Target, a DUF4326 domain-containing protein (possibly just one domain of it): MCYVVNKYKTEFDVDIQRGTIWGNPHKDGTRTENIERFKNHLKDEIRRGNITREMLLSLHGKRLGCTCSPLPCHGDIIAVLVNKLAGTHTELDI

Starting design, an 86-residue minibinder: SLDDVALMYAQFKKSKARIKTYKNMAKKKGSKRMLRLAKRLKRLRNRIKRVIKEKGLSPMEALAKYPEFSEEFWKLIDLLDAEAAQ

Folding the sequences together gives this model.
Amino acid sequence: MCYVVNKYKTEFDVDIQRGTIWGNPHKDGTRTENIERFKNHLKDEIRRGNITREMLLSLHGKRLGCTCSPLPCHGDIIAVLVNKLAGTHTELDI
Amino acid sequence: SLDDVALMYAQFKKSKARIKTYKNMAKKKGSKRMLRLAKRLKRLRNRIKRVIKEKGLSPMEALAKYPEFSEEFWKLIDLLDAEAAQ
């Protein structure tokens, strides 16, 4: 399983904060708004080829480091996609 | 959608820790309103658990069948965050 951890409390494998390819560029809305905007951002990055199936599968079994946990964040969307992709032979939903 | 249901299941799995985080923030601020909102989130969690048990559903099935759980969850998150910002 891929899942989010608080990078200050737990060992992590991949940093997903702003400044990384996994980062959420949206910070000016509410938490819910920024998470929703990240869904569209992630879809766009996949369509553009900036985030590939291989990159997403590379996160399988990894702990995603973020400062947000246990509060909801964009990392939850990444983890859902990775776990879905690893669990099925399915095209990415764009 | 199925992606939205899976996202909500991720929230449900984390909900105990999340409730504790919001309760701690409420105590630090001295906000009675924020504490009441955190308790509403706890009651939502308990209601989801009860539906799963009573209907014999998996967590994913329950969250798909009762979309009002997700709707209330995200409303409570926004209210809690707004209260924390005051």
């Amino acid at each position: 399983m891929c899942y989010v951890v608080n990078k200050y409390k737990t060992e992590f494998d991949v940093d997903i904060q702003r400044g990384t390819i996994w980062g959420n560029p949206h910070k000016d809305g509410t938490r819910t708004e920024n998470i929703e905007r990240f869904k569209n951002h992630l879809k766009d990055e996949i369509r553009r080829g900036n985030i590939t199936r291989e990159m997403l599968l590379s996160l399988h079994g990894k702990r995603l480091g973020c400062t947000c946990s246990p509060l909801p964040c964009h990392g939850d969307i990444i983890a859902v996609l990775v776990n879905k992709l690893a669990g099925t032979h399915t095209e990415l939903d764009i | 959608s199925l992606d939205d249901v899976a996202l909500m299941y991720a929230q449900f799995k984390k909900s105990k820790a999340r409730i504790k985080t919001y309760k701690n923030m409420a105590k630090k601020k001295g906000s009675k309103r924020m504490l009441r909102l955190a308790k509403r989130l706890k009651r939502l969690r308990n209601r989801i658990k009860r539906v799963i048990k009573e209907k014999g559903l998996s967590p994913m099935e329950a969250l798909a069948k009762y979309p009002e759980f997700s709707e209330e969850f995200w409303k409570l998150i926004d209210l809690l965050d707004a209260e924390a910002a005051q």

The site on the target combined a loop carrying Pro70, Leu71 and Pro72 with two helical patches, one bearing Arg31, Thr32, Ile35 and Lys39, the other Asp76, Ile77, Val80 and Lys84. The binder met it with its first and fourth helices. All structures and outcomes here were computed, and none was confirmed by experiment. Each round's swaps were made on the working design, meaning the best one so far, and judged against it.

## Round 1: K13M and D81Y

The binder's Lys13, in helix 1, had no steady partner, while its Asp81, in helix 4, formed a salt bridge with the target's Arg31. With both swaps in, the prediction was far looser binding.

The variant could not be placed on the target with confidence, so there were no new contacts to interpret and no way to separate the swaps. Both were dropped.

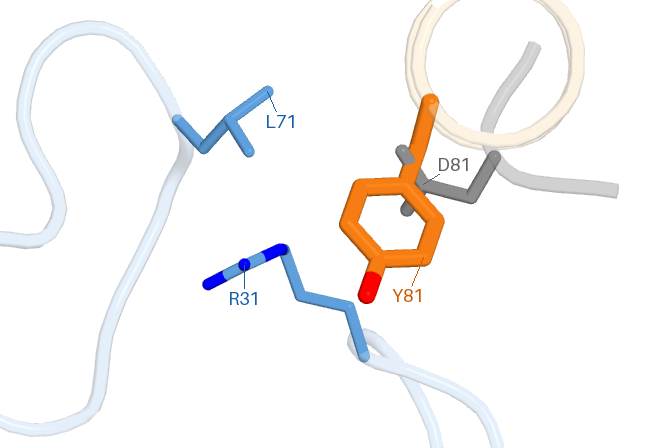
D81Y near the target's Arg31 and Leu71, with the old side chain gray, the new one orange and target residues blue. Dashes in these pictures mark polar contacts in a single prediction; the text counts only contacts that most of the models share.

## Round 2: D4S and L7V

In helix 1, Asp4 paired with the target's Lys39, and Leu7 lay against the target's Asp76 and Ile77. This double mutant was classed as roughly neutral for predicted affinity.

Ser4 only grazed Lys39, and Val7 retained just Ile77. The binder's Asp3, Ala6 and Gln11 also lost contacts, but its Leu2 settled against the target's Ile77 and Leu81, perhaps compensating. Neither swap was kept.

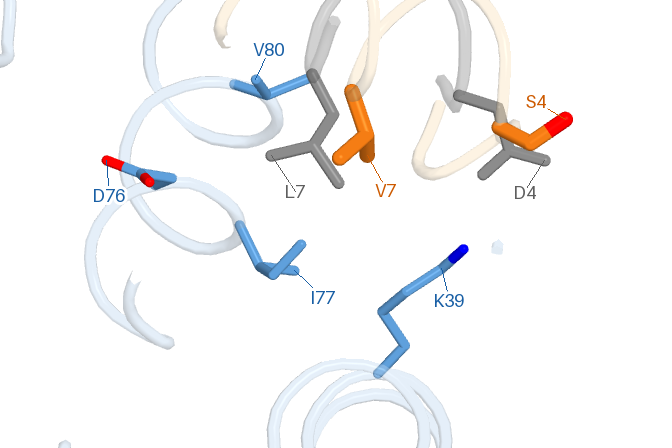
L7V and D4S with the target's Lys39, Asp76, Ile77 and Val80.

## Round 3: A10I and L35K

Neither Ala10 in helix 1 nor Leu35 in helix 2 touched the target consistently. The predicted affinity conferred by the two swaps exceeded that of the working design.

Ile10 reached the target's Asp76, while Lys35 still had no steady contact. The added packing was a plausible cause, but swaps made together could not be credited individually. Both were carried forward.

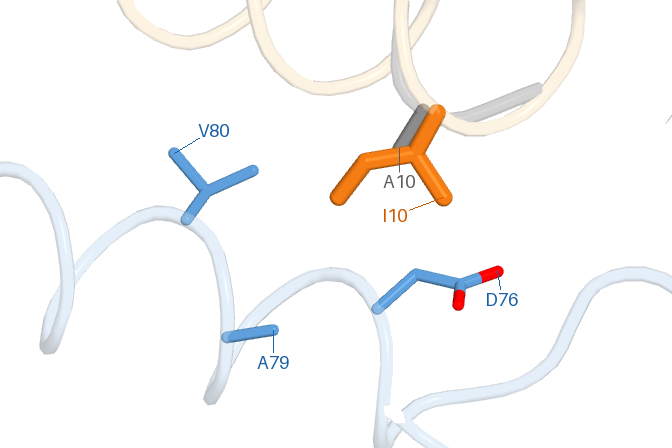
A10I beside the target's Asp76, Ala79 and Val80.

## Round 4: Y22R

The binder's Tyr22, in helix 1, rested on the target's Leu71. Introducing arginine gave much looser binding in the model.

No reliable pose emerged, so any explanation was tentative. A positive charge may have been unwelcome beside the nonpolar Leu71 and near the target's Arg31. Tyrosine stayed.

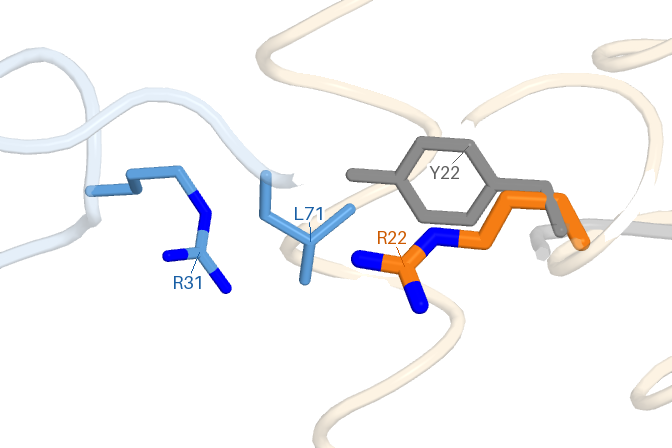
Y22R laid onto the earlier design's pose, with the target's Arg31 and Leu71.

## Round 5: I10L

The binder's Ile10 sat against the target's Asp76. The leucine mutant was predicted to be strongly affinity-enhancing.

Leu10 touched both Asp76 and Val80. The binder's Ala6 came off Val80, and its Thr21 met the target's Pro70. Leucine branches farther from the backbone than isoleucine and sits more comfortably in a helix, which may have seated this version of helix 1 better. It entered the working design.

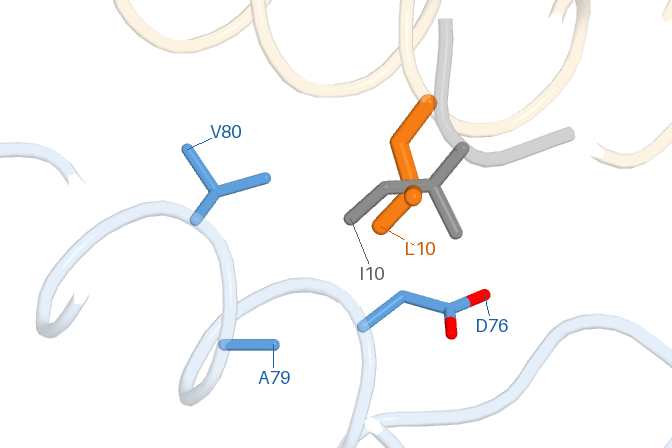
I10L beside the target's Asp76, Ala79 and Val80.

## Round 6: W74T

Trp74, in helix 4, spanned the target's Thr32, Ile35 and Pro72. Predicted affinity with threonine there trailed the working design by a wide margin.

Thr74 reached only Thr32. The binder's Gln11 also lost its hold on the target's Pro72 and Asp76. The broad indole ring had probably filled the space between the target's helix and loop, which a small side chain could not do. The swap was discarded.

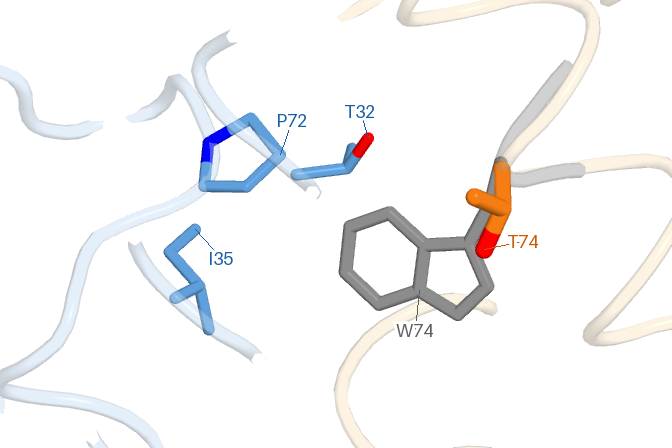
W74T with the target's Thr32, Ile35 and Pro72.

## Round 7: D3E and L7F

The binder's Asp3 now just brushed the target's Lys84, and Leu7 still lay on Asp76 and Ile77. When both were swapped, modelled binding became far looser.

Glu3 made a salt bridge with Lys84, and Phe7 added the target's Ile35 and Lys39 to the old contacts. However, the binder's Gln11 slipped off Pro72 and its Thr21 off Leu71. The bulky ring may have nudged helix 1 away from the target's loop, though its effect was not isolated. Neither swap was retained.

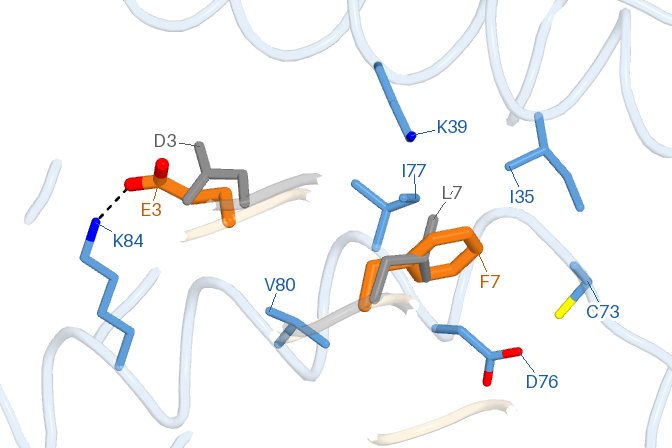
L7F and D3E among the target's Ile35, Lys39, Asp76, Ile77, Val80 and Lys84.

## Round 8: K14R

Lys14, in helix 1, was making only glancing contact with the target's Val4 and Asp76. The arginine mutant came out as affinity-neutral in the prediction.

Arg14 hydrogen-bonded to the backbone of Val4. Such a bond may gain little when it replaces bonds to water and pins down a flexible side chain. Lysine remained.

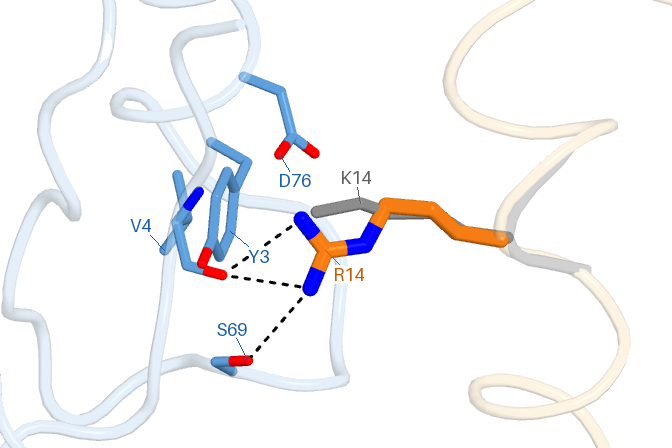
K14R near the target's Tyr3, Val4, Ser69 and Asp76.

## Round 9: R18I

Arg18, in helix 1, lay along the target's Pro70, Leu71 and Pro72, hydrogen-bonded to the Pro70 backbone and formed a salt bridge with Asp76. With isoleucine, computed affinity far exceeded that of the working design.

Ile18 nestled against Leu71 and Pro72. The binder's Lys14 took over the bond to the Pro70 backbone and, along with Ala17, packed against that proline, while Leu10 left the target's Val80 and Thr21 left Pro70. A compact nonpolar residue probably suited this hydrophobic loop better than a long charged one, and may have made room for Lys14. R18I was carried forward.

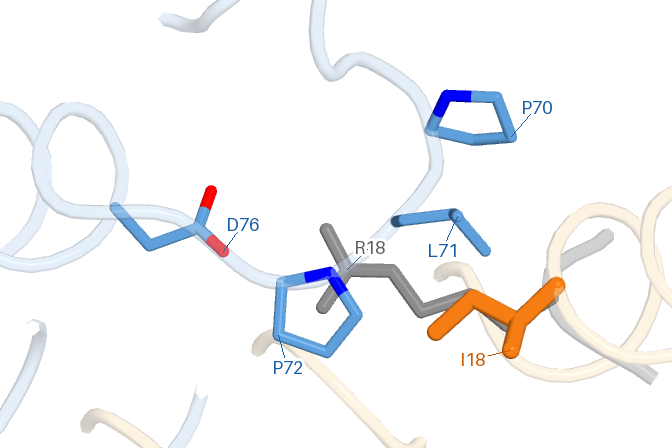
R18I with the target's Pro70, Leu71, Pro72 and Asp76.

## Round 10: I77D

The binder's Ile77, in helix 4, skimmed the target's Arg31, Thr32 and Pro72. Putting in aspartate left predicted binding about steady.

Asp77 paired with Arg31 and packed against Pro72, and the binder's Tyr22 also hydrogen-bonded to Arg31. The cost of stripping water from the new charge may have offset these gains. The swap was not adopted.

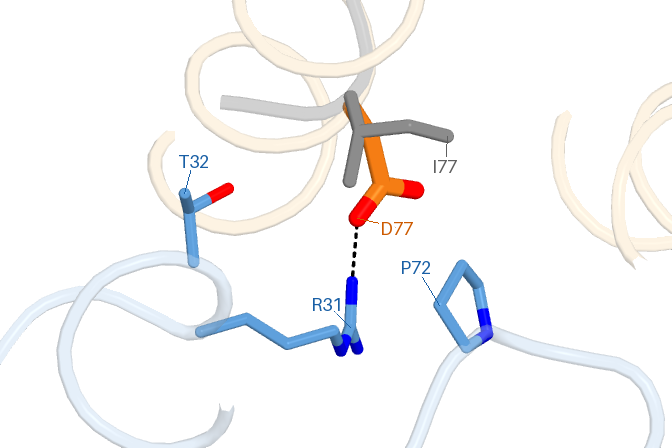
I77D with the target's Arg31, Thr32 and Pro72.

## Round 11: Q11R

Gln11, in helix 1, packed against the target's Pro72 and hydrogen-bonded to its Asp76. The arginine mutant was classed as strongly affinity-reducing in the model.

Arg11 formed no salt bridge with Asp76 and made only faint contact with the target's Ile35 and Pro72. It was probably too long to reproduce glutamine's fit, so a nearby opposite charge did not help. Glutamine stayed.

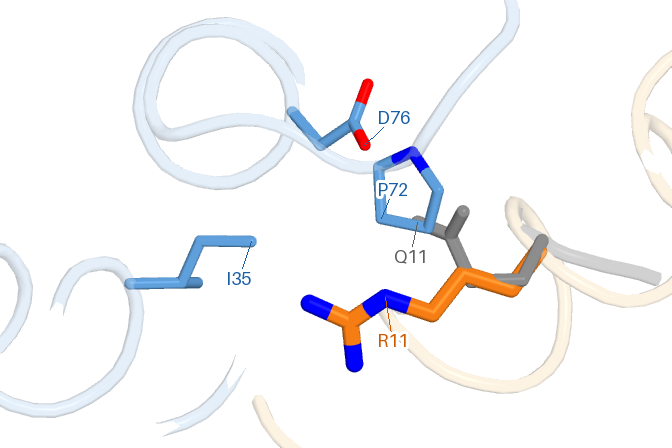
Q11R with the target's Ile35, Pro72 and Asp76.

## Round 12: Q11I and D78Y

Gln11 held the same contacts as before, and Asp78, in helix 4, hydrogen-bonded to the target's Thr32. The pair's expected affinity trailed that of the working design.

Ile11 packed against Pro72 and Asp76, and Tyr78 against the target's Thr30, but both hydrogen bonds were gone. The binder's Phe73 also left Pro72. Extra packing apparently could not replace the polar contacts, although the two swaps' shares were unknown. Both were dropped.

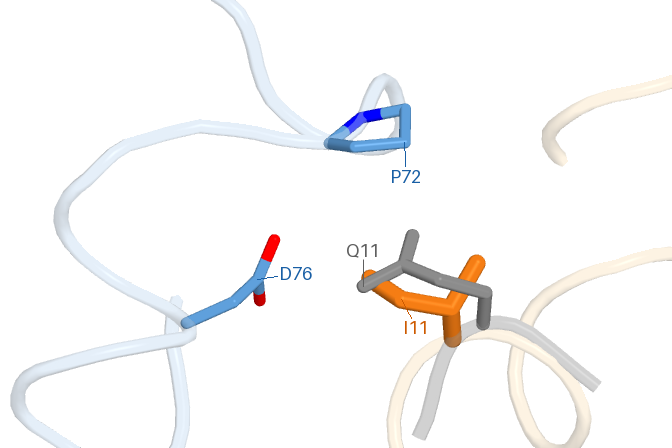
Q11I with the target's Pro72 and Asp76.

## Round 13: D3S and Y22I

The binder's Asp3 was salt-bridged to the target's Lys84, and Tyr22 still rested on Leu71. With these swaps, modelled binding held roughly steady.

Neither new residue had a lasting partner. The binder's Thr21 and Ile18 picked up the target's Pro70, though Ile18 lost Pro72. Both old contacts looked dispensable, suggesting that round 4 reflected the arrival of arginine more than the loss of tyrosine. The working design was unchanged.

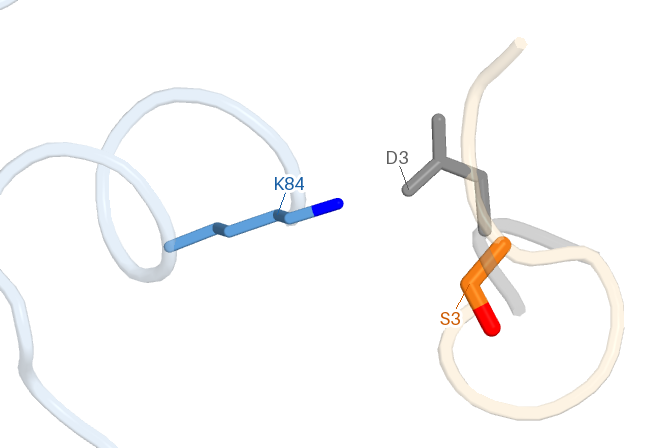
D3S near the target's Lys84.

## Round 14: D78T

The binder's Asp78 hydrogen-bonded to the target's Thr32. The threonine mutant was predicted to be about affinity-neutral.

Thr78 preserved that bond, so a small polar group seemed sufficient here, with no need for a charge. Aspartate was left in place.

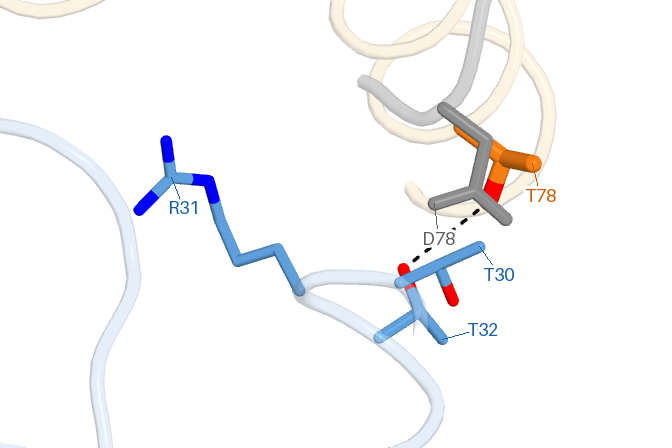
D78T with the target's Thr30, Arg31 and Thr32.

## Round 15: I18V

The binder's Ile18 sat against the target's Leu71 and Pro72. The computed affinity conferred by valine roughly equalled that of the working design.

Val18 touched Pro70 and Leu71 only lightly. This hinted that round 9 owed more to removing arginine than to isoleucine's particular packing. Isoleucine stayed.

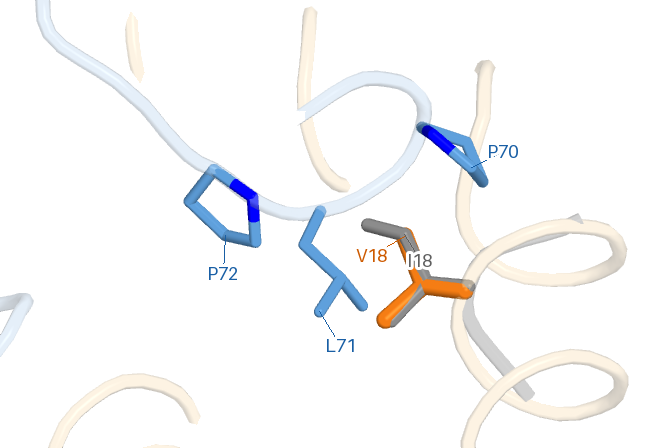
I18V with the target's Pro70, Leu71 and Pro72.

## Round 16: L10G

The binder's Leu10 lay against the target's Asp76. Introducing glycine produced essentially steady binding in the prediction.

Gly10 had no consistent contact, and the contacts did not explain why that cost so little after round 5. Perhaps the interface depended less on this position once R18I was in. The swap was not kept.

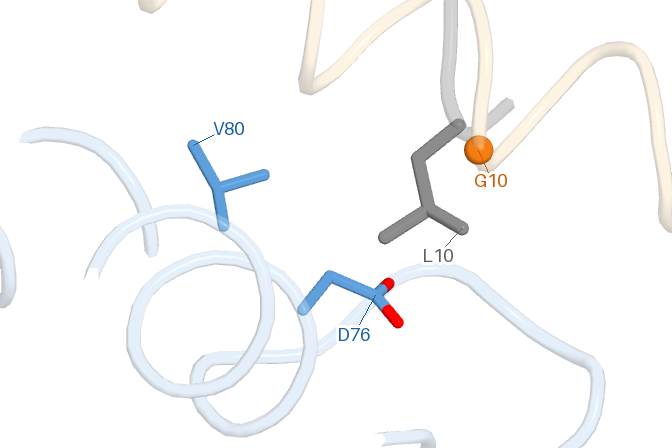
L10G beside the target's Asp76 and Val80.

## Round 17: D81W

The binder's Asp81 formed its salt bridge with the target's Arg31. The tryptophan mutant was classed as roughly neutral for modelled affinity.

Trp81 spread over the target's Gly29, Thr30 and Arg31, and the binder's Asp78 gained a hydrogen bond to Thr30. Packing may have substituted for the charge pair. An aromatic ring was thus tolerated in this design, casting some suspicion on K13M in round 1 without settling it. Aspartate remained.

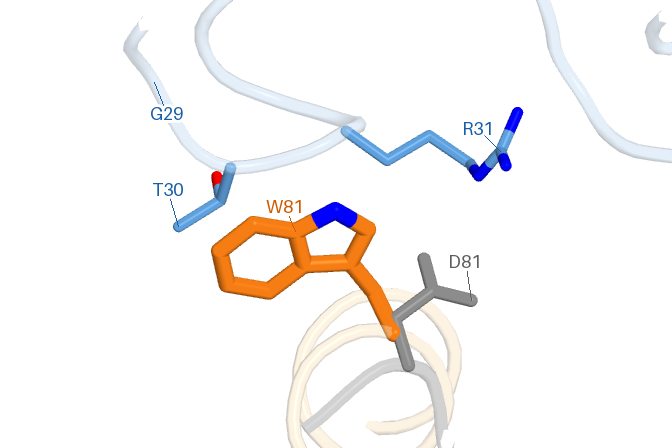
D81W with the target's Gly29, Thr30 and Arg31.

## Round 18: L10A

Leu10, still touching the target's Asp76, was returned to the starting alanine. Predicted affinity about matched the working design.

Ala10 just grazed the target's Val80. Like glycine, it suggested that leucine's earlier advantage depended on the surrounding sequence. Leucine was retained.

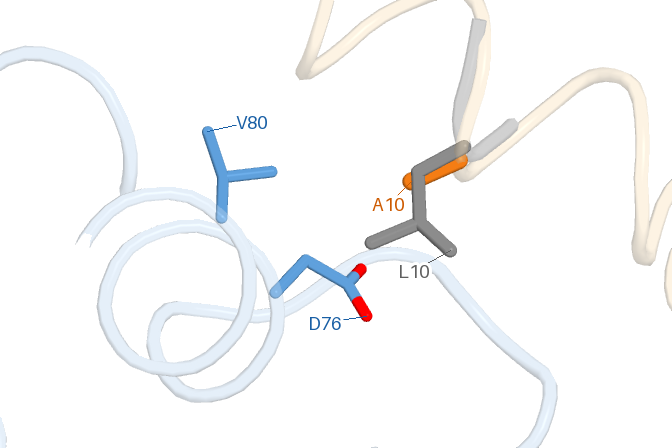
L10A beside the target's Asp76 and Val80.

## Round 19: L7V

The binder's Leu7 packed against the target's Asp76 and Ile77. With valine introduced on its own, expected binding was about the same.

Val7 kept Ile77 and traded Asp76 for the target's Val80. As in round 2, a smaller aliphatic residue seemed adequate for this patch. The swap was not adopted.

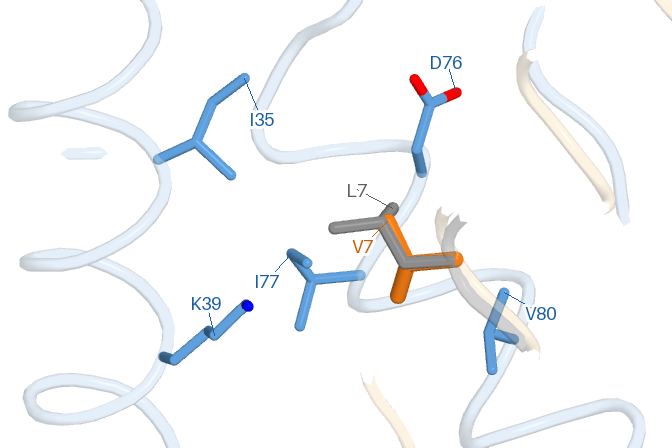
L7V among the target's Ile35, Lys39, Asp76, Ile77 and Val80.

## The final design and what the target favored

The best design was the one from round 9: SLDDVALMYLQFKKSKAIIKTYKNMAKKKGSKRMKRLAKRLKRLRNRIKRVIKEKGLSPMEALAKYPEFSEEFWKLIDLLDAEAAQ

It differed from the start by A10L, R18I and L35K, had a confidently modelled interface, and was predicted to bind far better.

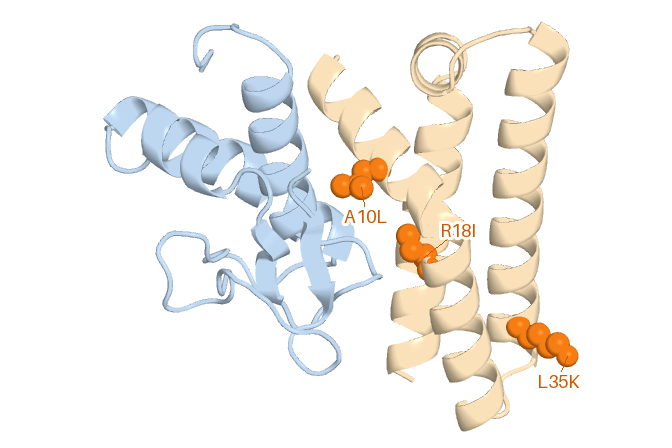
The whole final complex, with the target pale blue, the binder pale orange and the side chains that differ from the start as orange spheres.

The predictions favored an interface built around the target's Pro70 to Pro72 loop and Asp76. On the binder, they called for a large side chain such as Trp74 spanning the target's Thr32, Ile35 and Pro72, and for Gln11, which could pack on Pro72 while hydrogen-bonding to Asp76. Position 18 did best with a compact hydrophobe, isoleucine or valine. Lys14 completed the final arrangement, bonding to the target's Pro70 backbone and Asp76.

Other binder positions were more forgiving. Position 7 accepted leucine or valine against the target's Ile77, and position 78 a small hydrogen-bonding residue facing Thr32. Leucine beat isoleucine at 10, but alanine and glycine served about as well once Ile18 was present. The outer salt bridges from binder positions 3, 4 and 81 each appeared replaceable.

The predictions argued against arginine at binder positions 11, 18 and 22, against shrinking Trp74 and, less certainly, against a bulky ring at 7. Above all, they disfavored adding contacts elsewhere at the expense of the binder's fit around the target's Pro72 and Asp76.